# Antibody Fv mutations against an Actinomycetes histone deacetylase

Target, histone deacetylase from Actinomycetes (residues unprefixed): MTTPVWYAAYGSNLSAQRFARYLEGGRAAGAQRTHPGARDATPPSGVRPVRLPGQVFFAGESSSWGGGVAYLDVAVQGEALGRAYRITDEQLADVVAQEMHREPGEIIDLPGVLAAQTLALGDGDYETLHVVGELDGEPVLTFTCPDGAAPQLGLAAPSRPYVEVIARGLLDAHDLQPREVLAYLEGLPGVRGEWTSADLRTTVLAAATAPA

Starting Fv (heavy chain H: and light chain L:, each numbered sequentially): VH: DVQLQESGPSLVKPSQTLSLTCSVTGDSITNDIWSWIRKFPGNRLEYMGYVFGKSRAIYNPSLKSRISITRDTSKNQYYLDLNSVTTEDTATYYCANEKLEYWGQGTLVTVSA VL: DIVLTQSPATLSVTPGNSVSLSCRASQSVHDFLHWYQQKSHESPRLLIKYADELESGIPSRFRGRGRGTRFRLSINSVETEDFGMYFCQQSLGEIATFGGGTKLEIK

Folding the sequences together gives this model.
């Protein structure tokens, strides 16, 4: 028996088209990776913009994008922009497994994560679940680094294609103008001090004019 | 919260190098992009360039190879070097972040024999 | 280079009256146009960002408008503290440029 949850994305999965590959399988246009998909390929039963506690930062190295990977530091006072997908706990387990390059088929201890507000699914820096809110009486979950791990992750600037996908996702998910997306991204650790205003503006404008 | 303060000589002789320091407090220098701007007599402002990342810099083409902007993260400072100055380089020099939200107080540098 | 031309060069006004300052760009800068005030012996102060967004702490009597190549800064009911220089600045190019300034002075 599976339980509905809201999965909150704050990185490239702000793009509903890209997130769909984690459920349906296959390769997104222009991507190098082919996803196996989830055990249950049913599309999300709901999609909503959300605001998450904490701050997005970029660190480490993305095998898919090059450059830093988006993490959420839930300990920082702030508000991150996300997109929530109403899926099952089984589907969420398969999303995390694919992100970690593991085969779908794992099981989340949902009562445990709800009681403790966090649950590490493995030893990696990108496989800890966090409860970050509630939506329509159902938990909102995301995955990122373990509690307290964020200062230990080396900041790294995200690649241009990665920022473009995130910007497109923000424009699609939220009622924001390109300059508001620009202002949000410029403040994020990994971007600030590394991306010039000109490069970031160009990337956000390209995202705004890209086909849906 | 972020404060910037220029320091350096107020008088430089022609043909010498003008060297200024900007000290940043209230945030790490690695968290932003840092620039130099100058205001000439007659109120003309010129954006000179900026430094970011691991010692990357972008310069105003009008200053060509005369300008160097560098940073030292251990001191939380960044620097301006302007080579081969003339009396036309007499100006008030400001440090600021790239987006010009935070400005130093400015320092007048006079180039005179 | 993106050239910004400000007019008038000098504007004399009695406190309490309203004024409007102009900035013209040599090519479209979209809304990447910002306004600064500089009083004597002070650093420039950001007033308006992105053509029409009032910076935090700036009085609501300041208002920016425009897009593309034509921009204006309005000051409703000028106060004595408003006298000084006003500059527009574009952030579209890799290197920012400034207008030549408008001096707002007491009539």
């Amino acid at each position: 028996m599976t339980t509905p949850v809201w999965y909150a994305a704050y990185g490239s999965n702000l793009s509903a088209q890209r997130f769909a590959r984690y459920l349906e399988g296959g390769r997104a246009a222009g991507a190098q990776r082919t996803h196996p998909g989830a055990r249950d390929a049913t599309p999300p039963s709901g999609v909503r913009p959300v605001r998450l506690p904490g701050q997005v930062f970029f660190a480490g190295e993305s095998s898919s994008w090059g450059g830093g990977v988006a993490y959420l530091d839930v300990a920082v006072q702030g508000e991150a922009l996300g997109r929530a997908y109403r899926i099952t706990d089984e589907q969420l387990a398969d999303v995390v497994a694919q992100e970690m390059h593991r085969e779908p088929g794992e099981i989340i201890d949902l009562p445990g994560v709800l009681a403790a507000q966090t649950l590490a699914l493995g030893d990696g820096d990108y496989e800890t679940l966090h409860v970050v809110g509630e939506l329509d009486g159902e938990p909102v979950l995301t995955f990122t680094c373990p509690d307290g791990a964020a200062p230990q992750l080396g900041l790294a600037a995200p690649s241009r294609p990665y920022v473009e996908v995130i910007a497109r996702g923000l424009l699609d998910a939220h009622d924001l103008q390109p300059r508001e997306v620009l202002a949000y991204l410029e403040g994020l650790p990994g971007v600030r001090g590394e991306w010039t205003s000109a490069d970031l503006r160009t990337t956000v404008l390209a995202a705004a004019t890209a086909p849906a | 919260d972020v404060q910037l303060q220029e320091s350096g000589p107020s008088l430089v002789k022609p043909s010498q190098t003008l060297s200024l320091t900007c000290s940043v407090t209230g945030d790490s220098i690695t968290n932003d992009i840092w620039s130099w701007i100058r205001k000439f007599p007659g109120n003309r402002l010129e954006y000179m360039g900026y430094v970011f990342g691991k010692s990357r810099a972008i310069y105003n083409p009008s200053l060509k190879s005369r300008i160097s902007i560098t940073r030292d993260t251990s001191k939380n400072q960044y620097y301006l070097d302007l080579n081969s100055v003339t009396t036309e380089d007499t100006a008030t020099y400001y440090c600021a972040n790239e987006k010009l939200e935070y400005w130093g107080q400015g320092t007048l540098v006079t180039v005179s024999a | 280079d993106i050239v910004l031309t400000q007019s008038p060069a000098t504007l004399s006004v009695t406190p309490g009256n309203s004024v409007s300052l102009s900035c013209r760009a040599s090519q479209s800068v979209h809304d990447f146009l910002h306004w600064y005030q500089q009083k004597s012996h002070e650093s420039p102060r950001l007033l308006i960002k992105y053509a029409d967004e009032l910076e935090s702490g700036i009085p609501s009597r300041f208002r920016g408008r425009g897009r593309g190549t034509r921009f204006r800064l309005s000051i409703n009911s000028v106060e004595t503290e408003d006298f000084g220089m006003y500059f527009c600045q574009q952030s579209l190019g890799e290197i920012a440029t400034f207008g030549g300034g408008t001096k707002l002075e007491i009539k």

All structures and effects described here were computed, and none was confirmed by experiment.

## Trial 1: H:I33L

Modelling placed H:I33L far below the starting design, which remained the reference. In CDR-H1, H:Ile33 had rested against Gly193 and Thr196, whereas the leucine variant could not be placed reliably. Because these residues are isomers, the site probably depended on the β-branched shape of isoleucine.

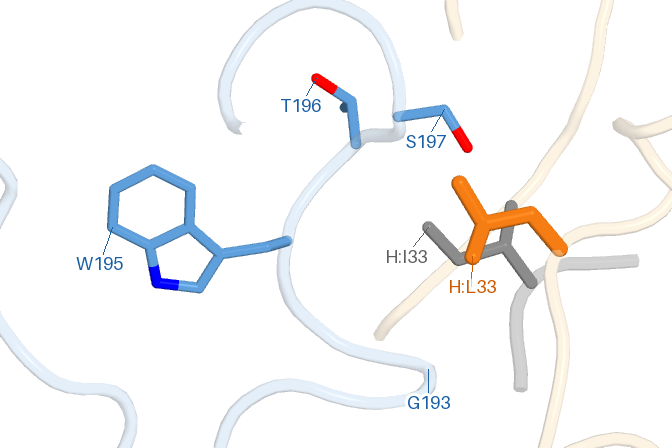
H:I33L beside Gly193 and Thr196, with the old side chain gray, the new one orange and target residues blue. Each close-up shows one of several predicted models, with close polar atoms joined by dashes; the discussion ignores those that don't recur across predictions.

## Trial 2: H:F52K

Adding H:F52K was predicted to tighten binding, and the variant became the reference. H:Phe52 in CDR-H2 had leaned on Thr196; lysine instead lay along Glu194 and hydrogen-bonded to its backbone, replacing such a bond from H:Arg56. H:Asn31 gained a hydrogen bond to Arg192, while H:Gly53 lost its bond to Gly193. A long, positive donor plausibly suited this acidic stretch of loop.

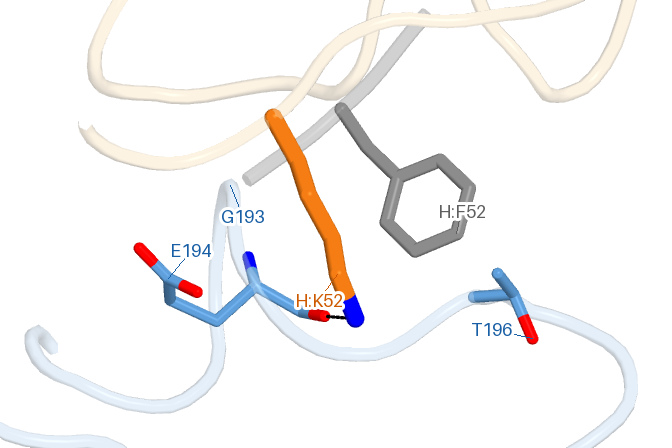
H:F52K with Gly193, Glu194 and Thr196.

## Trial 3: L:S91N

The Fv with L:S91N was a much weaker predicted hit and was discarded. L:Ser91 in CDR-L3 had only grazed Ala198; asparagine contacted Arg201 and bonded to it through its own backbone. However, the pose shifted, and the hydrogen bonds from H:Asn31 to Arg192 and H:Lys52 to Glu194 disappeared, probably outweighing the local gain.

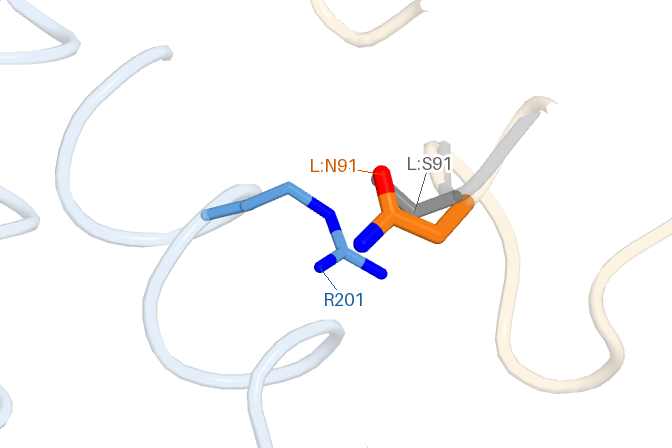
L:S91N near Arg201, with the old binder superimposed on the new pose.

## Trial 4: H:D32N and L:Y50E

Under H:D32N and L:Y50E, computed binding improved, and both were carried forward. H:Asn32 brushed Gly193 as aspartate had, and L:Glu50 in CDR-L2 retained the tyrosine's contact with Arg201. H:Glu98 lost its hydrogen bond to the Ser197 side chain, and L:Glu53 its salt bridge to Arg201. Glutamate may have complemented that arginine's charge, but the contacts did not explain the gain, and neither mutation was isolated.

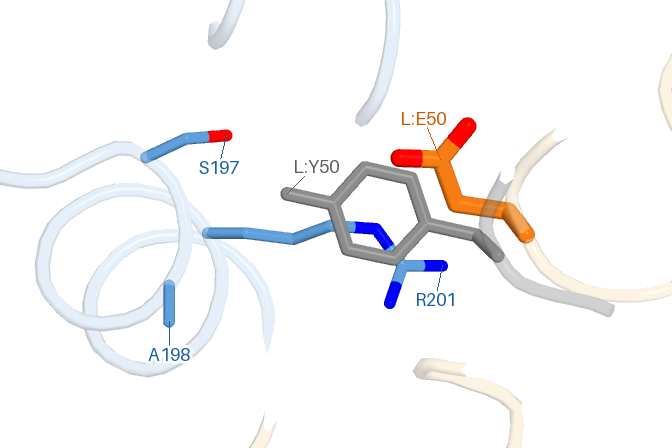
L:Y50E with Ser197, Ala198 and Arg201.

## Trial 5: L:F32W and L:S91L

Prediction put L:F32W with L:S91L about level with the reference, which was retained. L:Phe32 in CDR-L1 had covered Ala198 and Arg201; tryptophan kept only the latter. L:Leu91 exchanged serine's marginal Ala198 contact for a backbone hydrogen bond to Arg201. This perhaps offset the loss of Arg201's salt bridge with L:Asp31 and contact with L:Glu50.

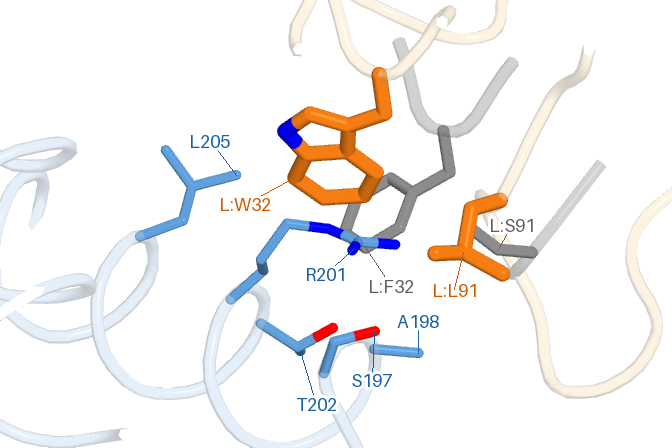
L:F32W and L:S91L with Ala198, Arg201 and neighbouring target residues.

## Trial 6: L:S91N

Adding L:S91N to the current reference was expected to strengthen binding, and it was adopted. Where serine had skimmed Ala198, asparagine now hydrogen-bonded to Ser197, and H:Glu98 recovered its bond to that side chain. Only H:D32N and L:Y50E distinguished this variant from that of trial 3, so the mutation's value depended on its background.

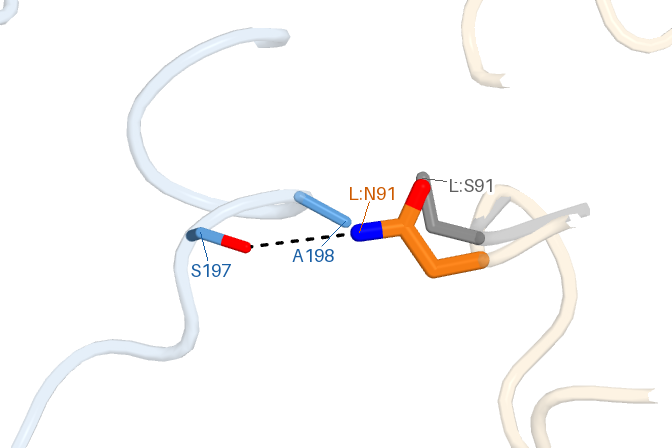
L:S91N with Ser197 and Ala198.

## Trial 7: H:N31R and L:N91G

The Fv with H:N31R and L:N91G was modelled as a far weaker hit and was dropped. H:Arg31 replaced asparagine's hydrogen bond to Arg192 with a close approach of like charges. L:Gly91 gave up the Ser197 bond for a backbone bond to Arg201, and H:Glu98 also released the Ser197 hydroxyl. Repulsion and lost hydrogen bonding could each have contributed.

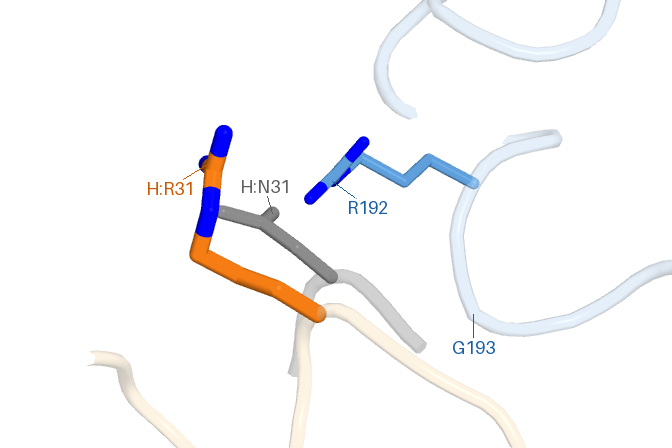
H:N31R with Arg192 and Gly193.

## Trial 8: L:F32Y

Under L:F32Y, predicted binding was far worse, so phenylalanine stayed. Tyrosine maintained contact with Arg201 but not Ala198. Although the L:Asn91 backbone gained a bond to Arg201, L:Asp31 lost its salt bridge there, and heavy-chain packing on Glu194 and Ser197 diminished. The added hydroxyl was apparently hard to accommodate against this helix.

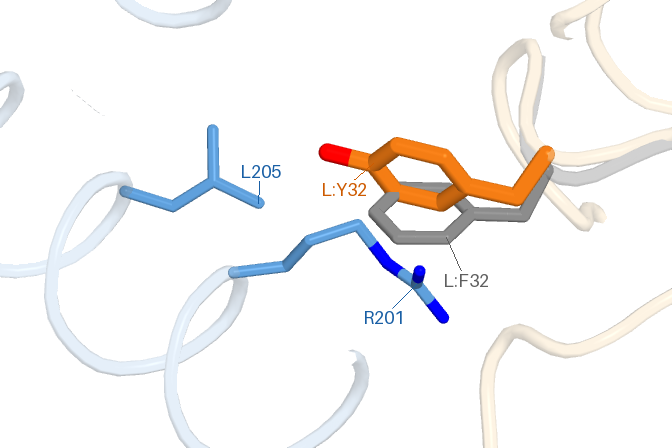
L:F32Y near Arg201 and Leu205, with the old binder superimposed on the new pose.

## Trial 9: L:D31N and L:D52W

Computation ranked L:D31N with L:D52W far below the reference, and neither was kept. Neutral L:Asn31 forfeited the Arg201 salt bridge, while neither L:Asp52 nor L:Trp52 touched the target consistently. Contacts of L:Phe32 with Ala198 and L:Glu50 with Arg201 also lapsed. Charge removal was a plausible cause, although an indirect effect of tryptophan could not be excluded.

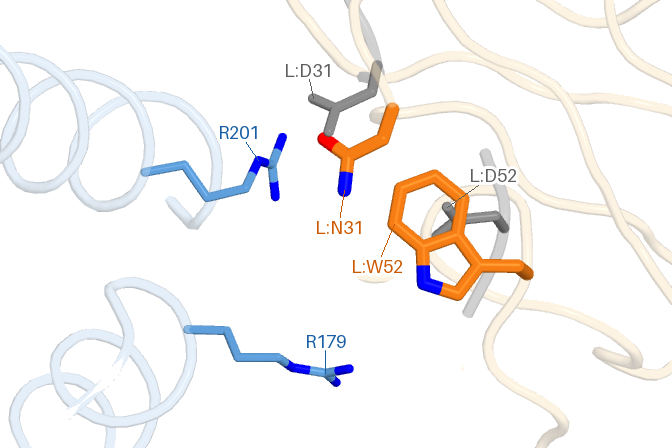
L:D31N and L:D52W with Arg179 and Arg201.

## Trial 10: H:E98A

Introducing H:E98A was predicted to weaken binding greatly, and it was rejected. H:Glu98 in CDR-H3 had lain against Thr196 and hydrogen-bonded to the backbone and hydroxyl of Ser197. Alanine cannot accept these bonds, and no dependable binding mode emerged, suggesting that the carboxylate anchored the Fv.

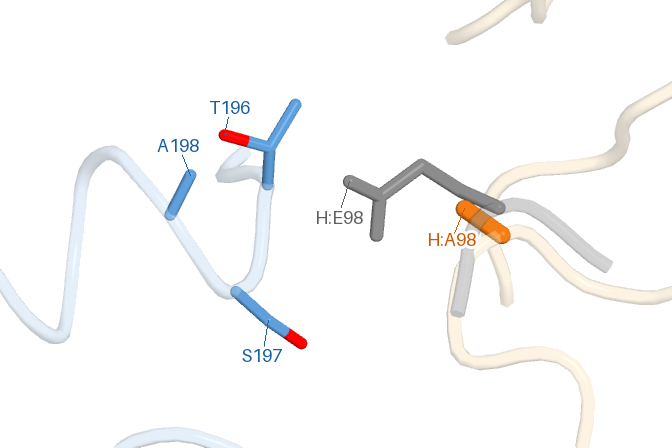
H:E98A with Thr196, Ser197 and Ala198.

## Trial 11: H:N32K

The Fv with H:N32K was a far poorer predicted hit, leaving the reference unchanged. H:Asn32 had scarcely reached Gly193, yet lysine left the complex without a well-defined arrangement. That faint contact did not explain the loss; added length or positive charge near Arg192 may have mattered.

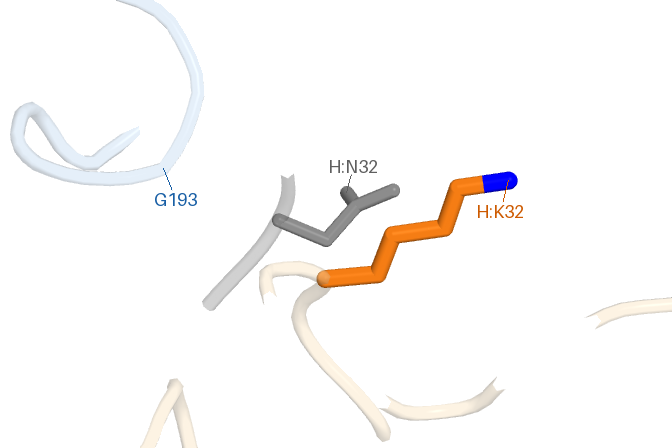
H:N32K with Gly193.

## Trial 12: H:K52T

Under H:K52T, modelled binding deteriorated sharply, and lysine was retained. Threonine still touched Glu194 but bonded to its side chain instead of its backbone. New interactions, including an H:Asp27 salt bridge to Arg192, accompanied losses between the H:Asn31 side chain and Arg192, H:Arg56 and Glu194, and L:Phe32 and Ala198. Like phenylalanine, threonine lacked the long, charged donor that this site appeared to prefer.

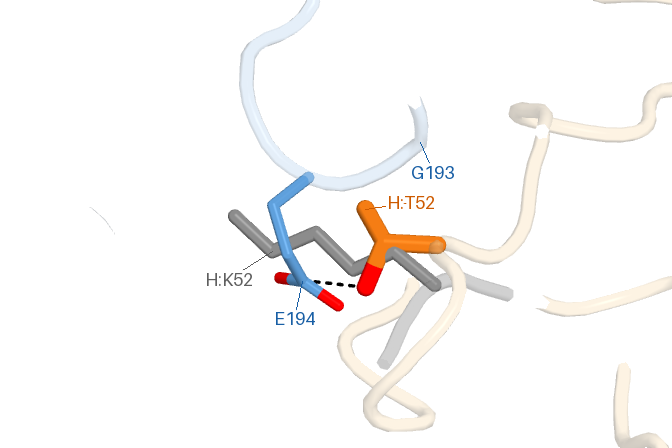
H:K52T with Gly193 and Glu194.

## Trial 13: H:S55G and H:E101D

Modelling placed H:S55G with H:E101D above the reference, and both were adopted. Neither position contacted the target steadily, before or after. Nearby, H:Gly53 regained its backbone bond to Gly193, and H:Lys54 bonded to the Leu155 backbone and, through its own backbone, to Glu194. The salt bridge between H:Arg56 and Glu194 was lost. Glycine may have let CDR-H2 settle closer, but its effect was not separated from that of H:E101D.

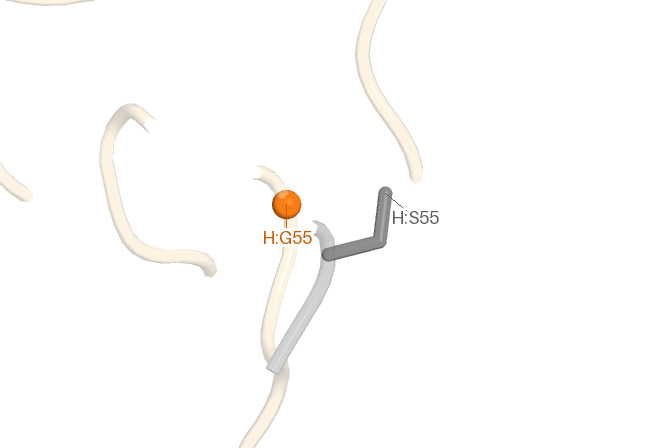
H:S55G, with no target residue near enough to be drawn.

## Trial 14: H:E98L and L:F32W

Adding H:E98L and L:F32W was expected to make binding much weaker, and the pair was discarded. H:Glu98 had engaged Thr196 and Ser197, and L:Phe32 had covered Ala198, Arg201 and Thr202; the variant had no reliable placement. Leucine's inability to bond to Ser197 seemed the likelier cause, since alanine there had also fared badly and L:F32W had been tolerated in another pairing.

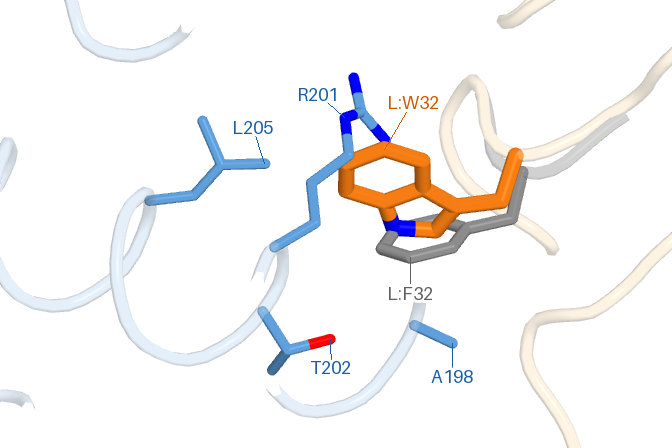
L:F32W near Ala198, Arg201 and Thr202, with the variant superimposed on the earlier design's pose.

## Trial 15: H:N31W and L:E50V

The Fv with H:N31W and L:E50V was computed to be a much weaker hit and was not kept. H:Trp31 still lay against Arg192 but bonded through its backbone rather than its side chain, and H:Asp27 gained a salt bridge there. L:Val50 preserved contact with Arg201 without the negative charge. Either hydrophobic replacement may have deprived an arginine of a suitable polar partner.

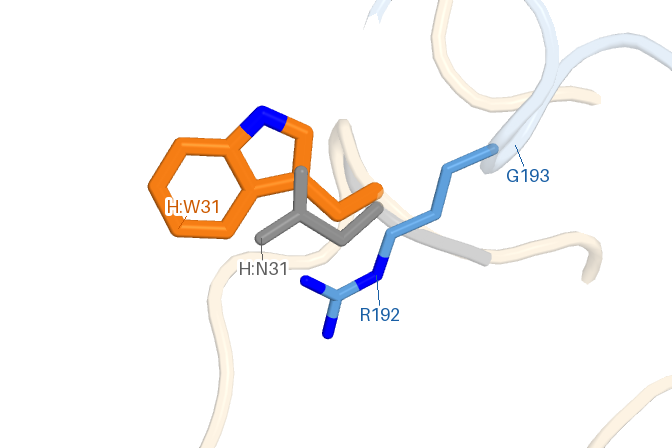
H:N31W with Arg192 and Gly193.

## Trial 16: H:E98H

Under H:E98H, predicted binding was far worse, and the reference stood. Histidine retained the Thr196 contact but none of glutamate's bonds to Ser197. H:Asn31 also lost its bond to Arg192, although L:Glu50 gained a salt bridge to Arg201. Packing alone apparently could not replace the carboxylate.

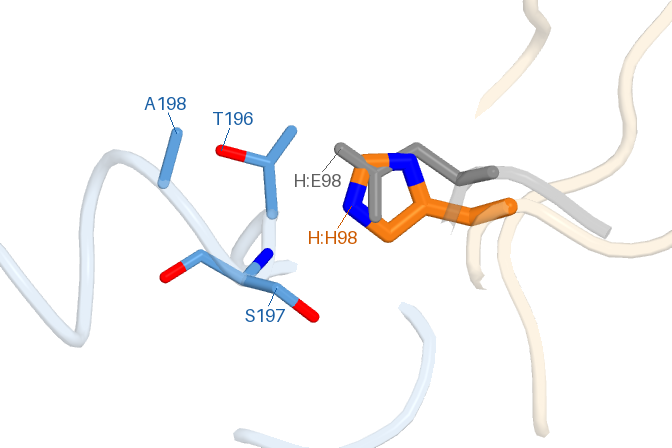
H:E98H with Thr196, Ser197 and Ala198.

## The design with H:D32N, H:F52K, H:S55G, H:E101D, L:Y50E and L:S91N

The best design came from trial 13. It ranked far above the start and had a confidently predicted interface.

Final Fv: VH: DVQLQESGPSLVKPSQTLSLTCSVTGDSITNNIWSWIRKFPGNRLEYMGYVKGKGRAIYNPSLKSRISITRDTSKNQYYLDLNSVTTEDTATYYCANEKLDYWGQGTLVTVSA VL: DIVLTQSPATLSVTPGNSVSLSCRASQSVHDFLHWYQQKSHESPRLLIKEADELESGIPSRFRGRGRGTRFRLSINSVETEDFGMYFCQQNLGEIATFGGGTKLEIK

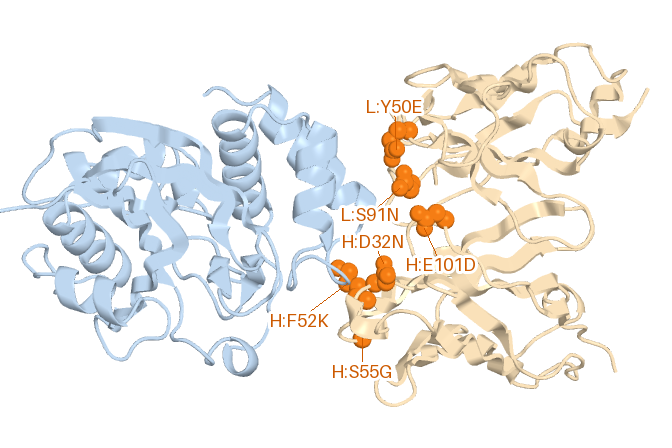
The final complex, with the target pale blue, the binder pale orange and side chains differing from the start as orange spheres.

The predictions favoured a binder that gripped the Arg192–Thr196 loop and the following helix. Along the loop, they preferred a neutral amide at H:31 for Arg192, β-branched isoleucine at H:33 against Gly193 and Thr196, and lysine at H:52 for the Glu194 backbone, supported by hydrogen bonds from H:Gly53 and H:Lys54. Along the helix, they preferred glutamate at H:98 for Ser197, phenylalanine at L:32, and acidic residues at L:31 and L:50 around Arg201, although those acids were tested only in paired mutations. H:Tyr50 on Thr196 and the H:Lys99 salt bridge to Glu186 contributed contacts but were never varied. L:Asn91 helped in only one background and was not among the final steady contacts.

The predictions argued against removing the H:98 carboxylate, changing the branching at H:33, shortening H:52 to threonine or adding a hydroxyl to L:Phe32. Lysine at H:32 was also disfavoured, as, less certainly, were positive or bulky residues at H:31.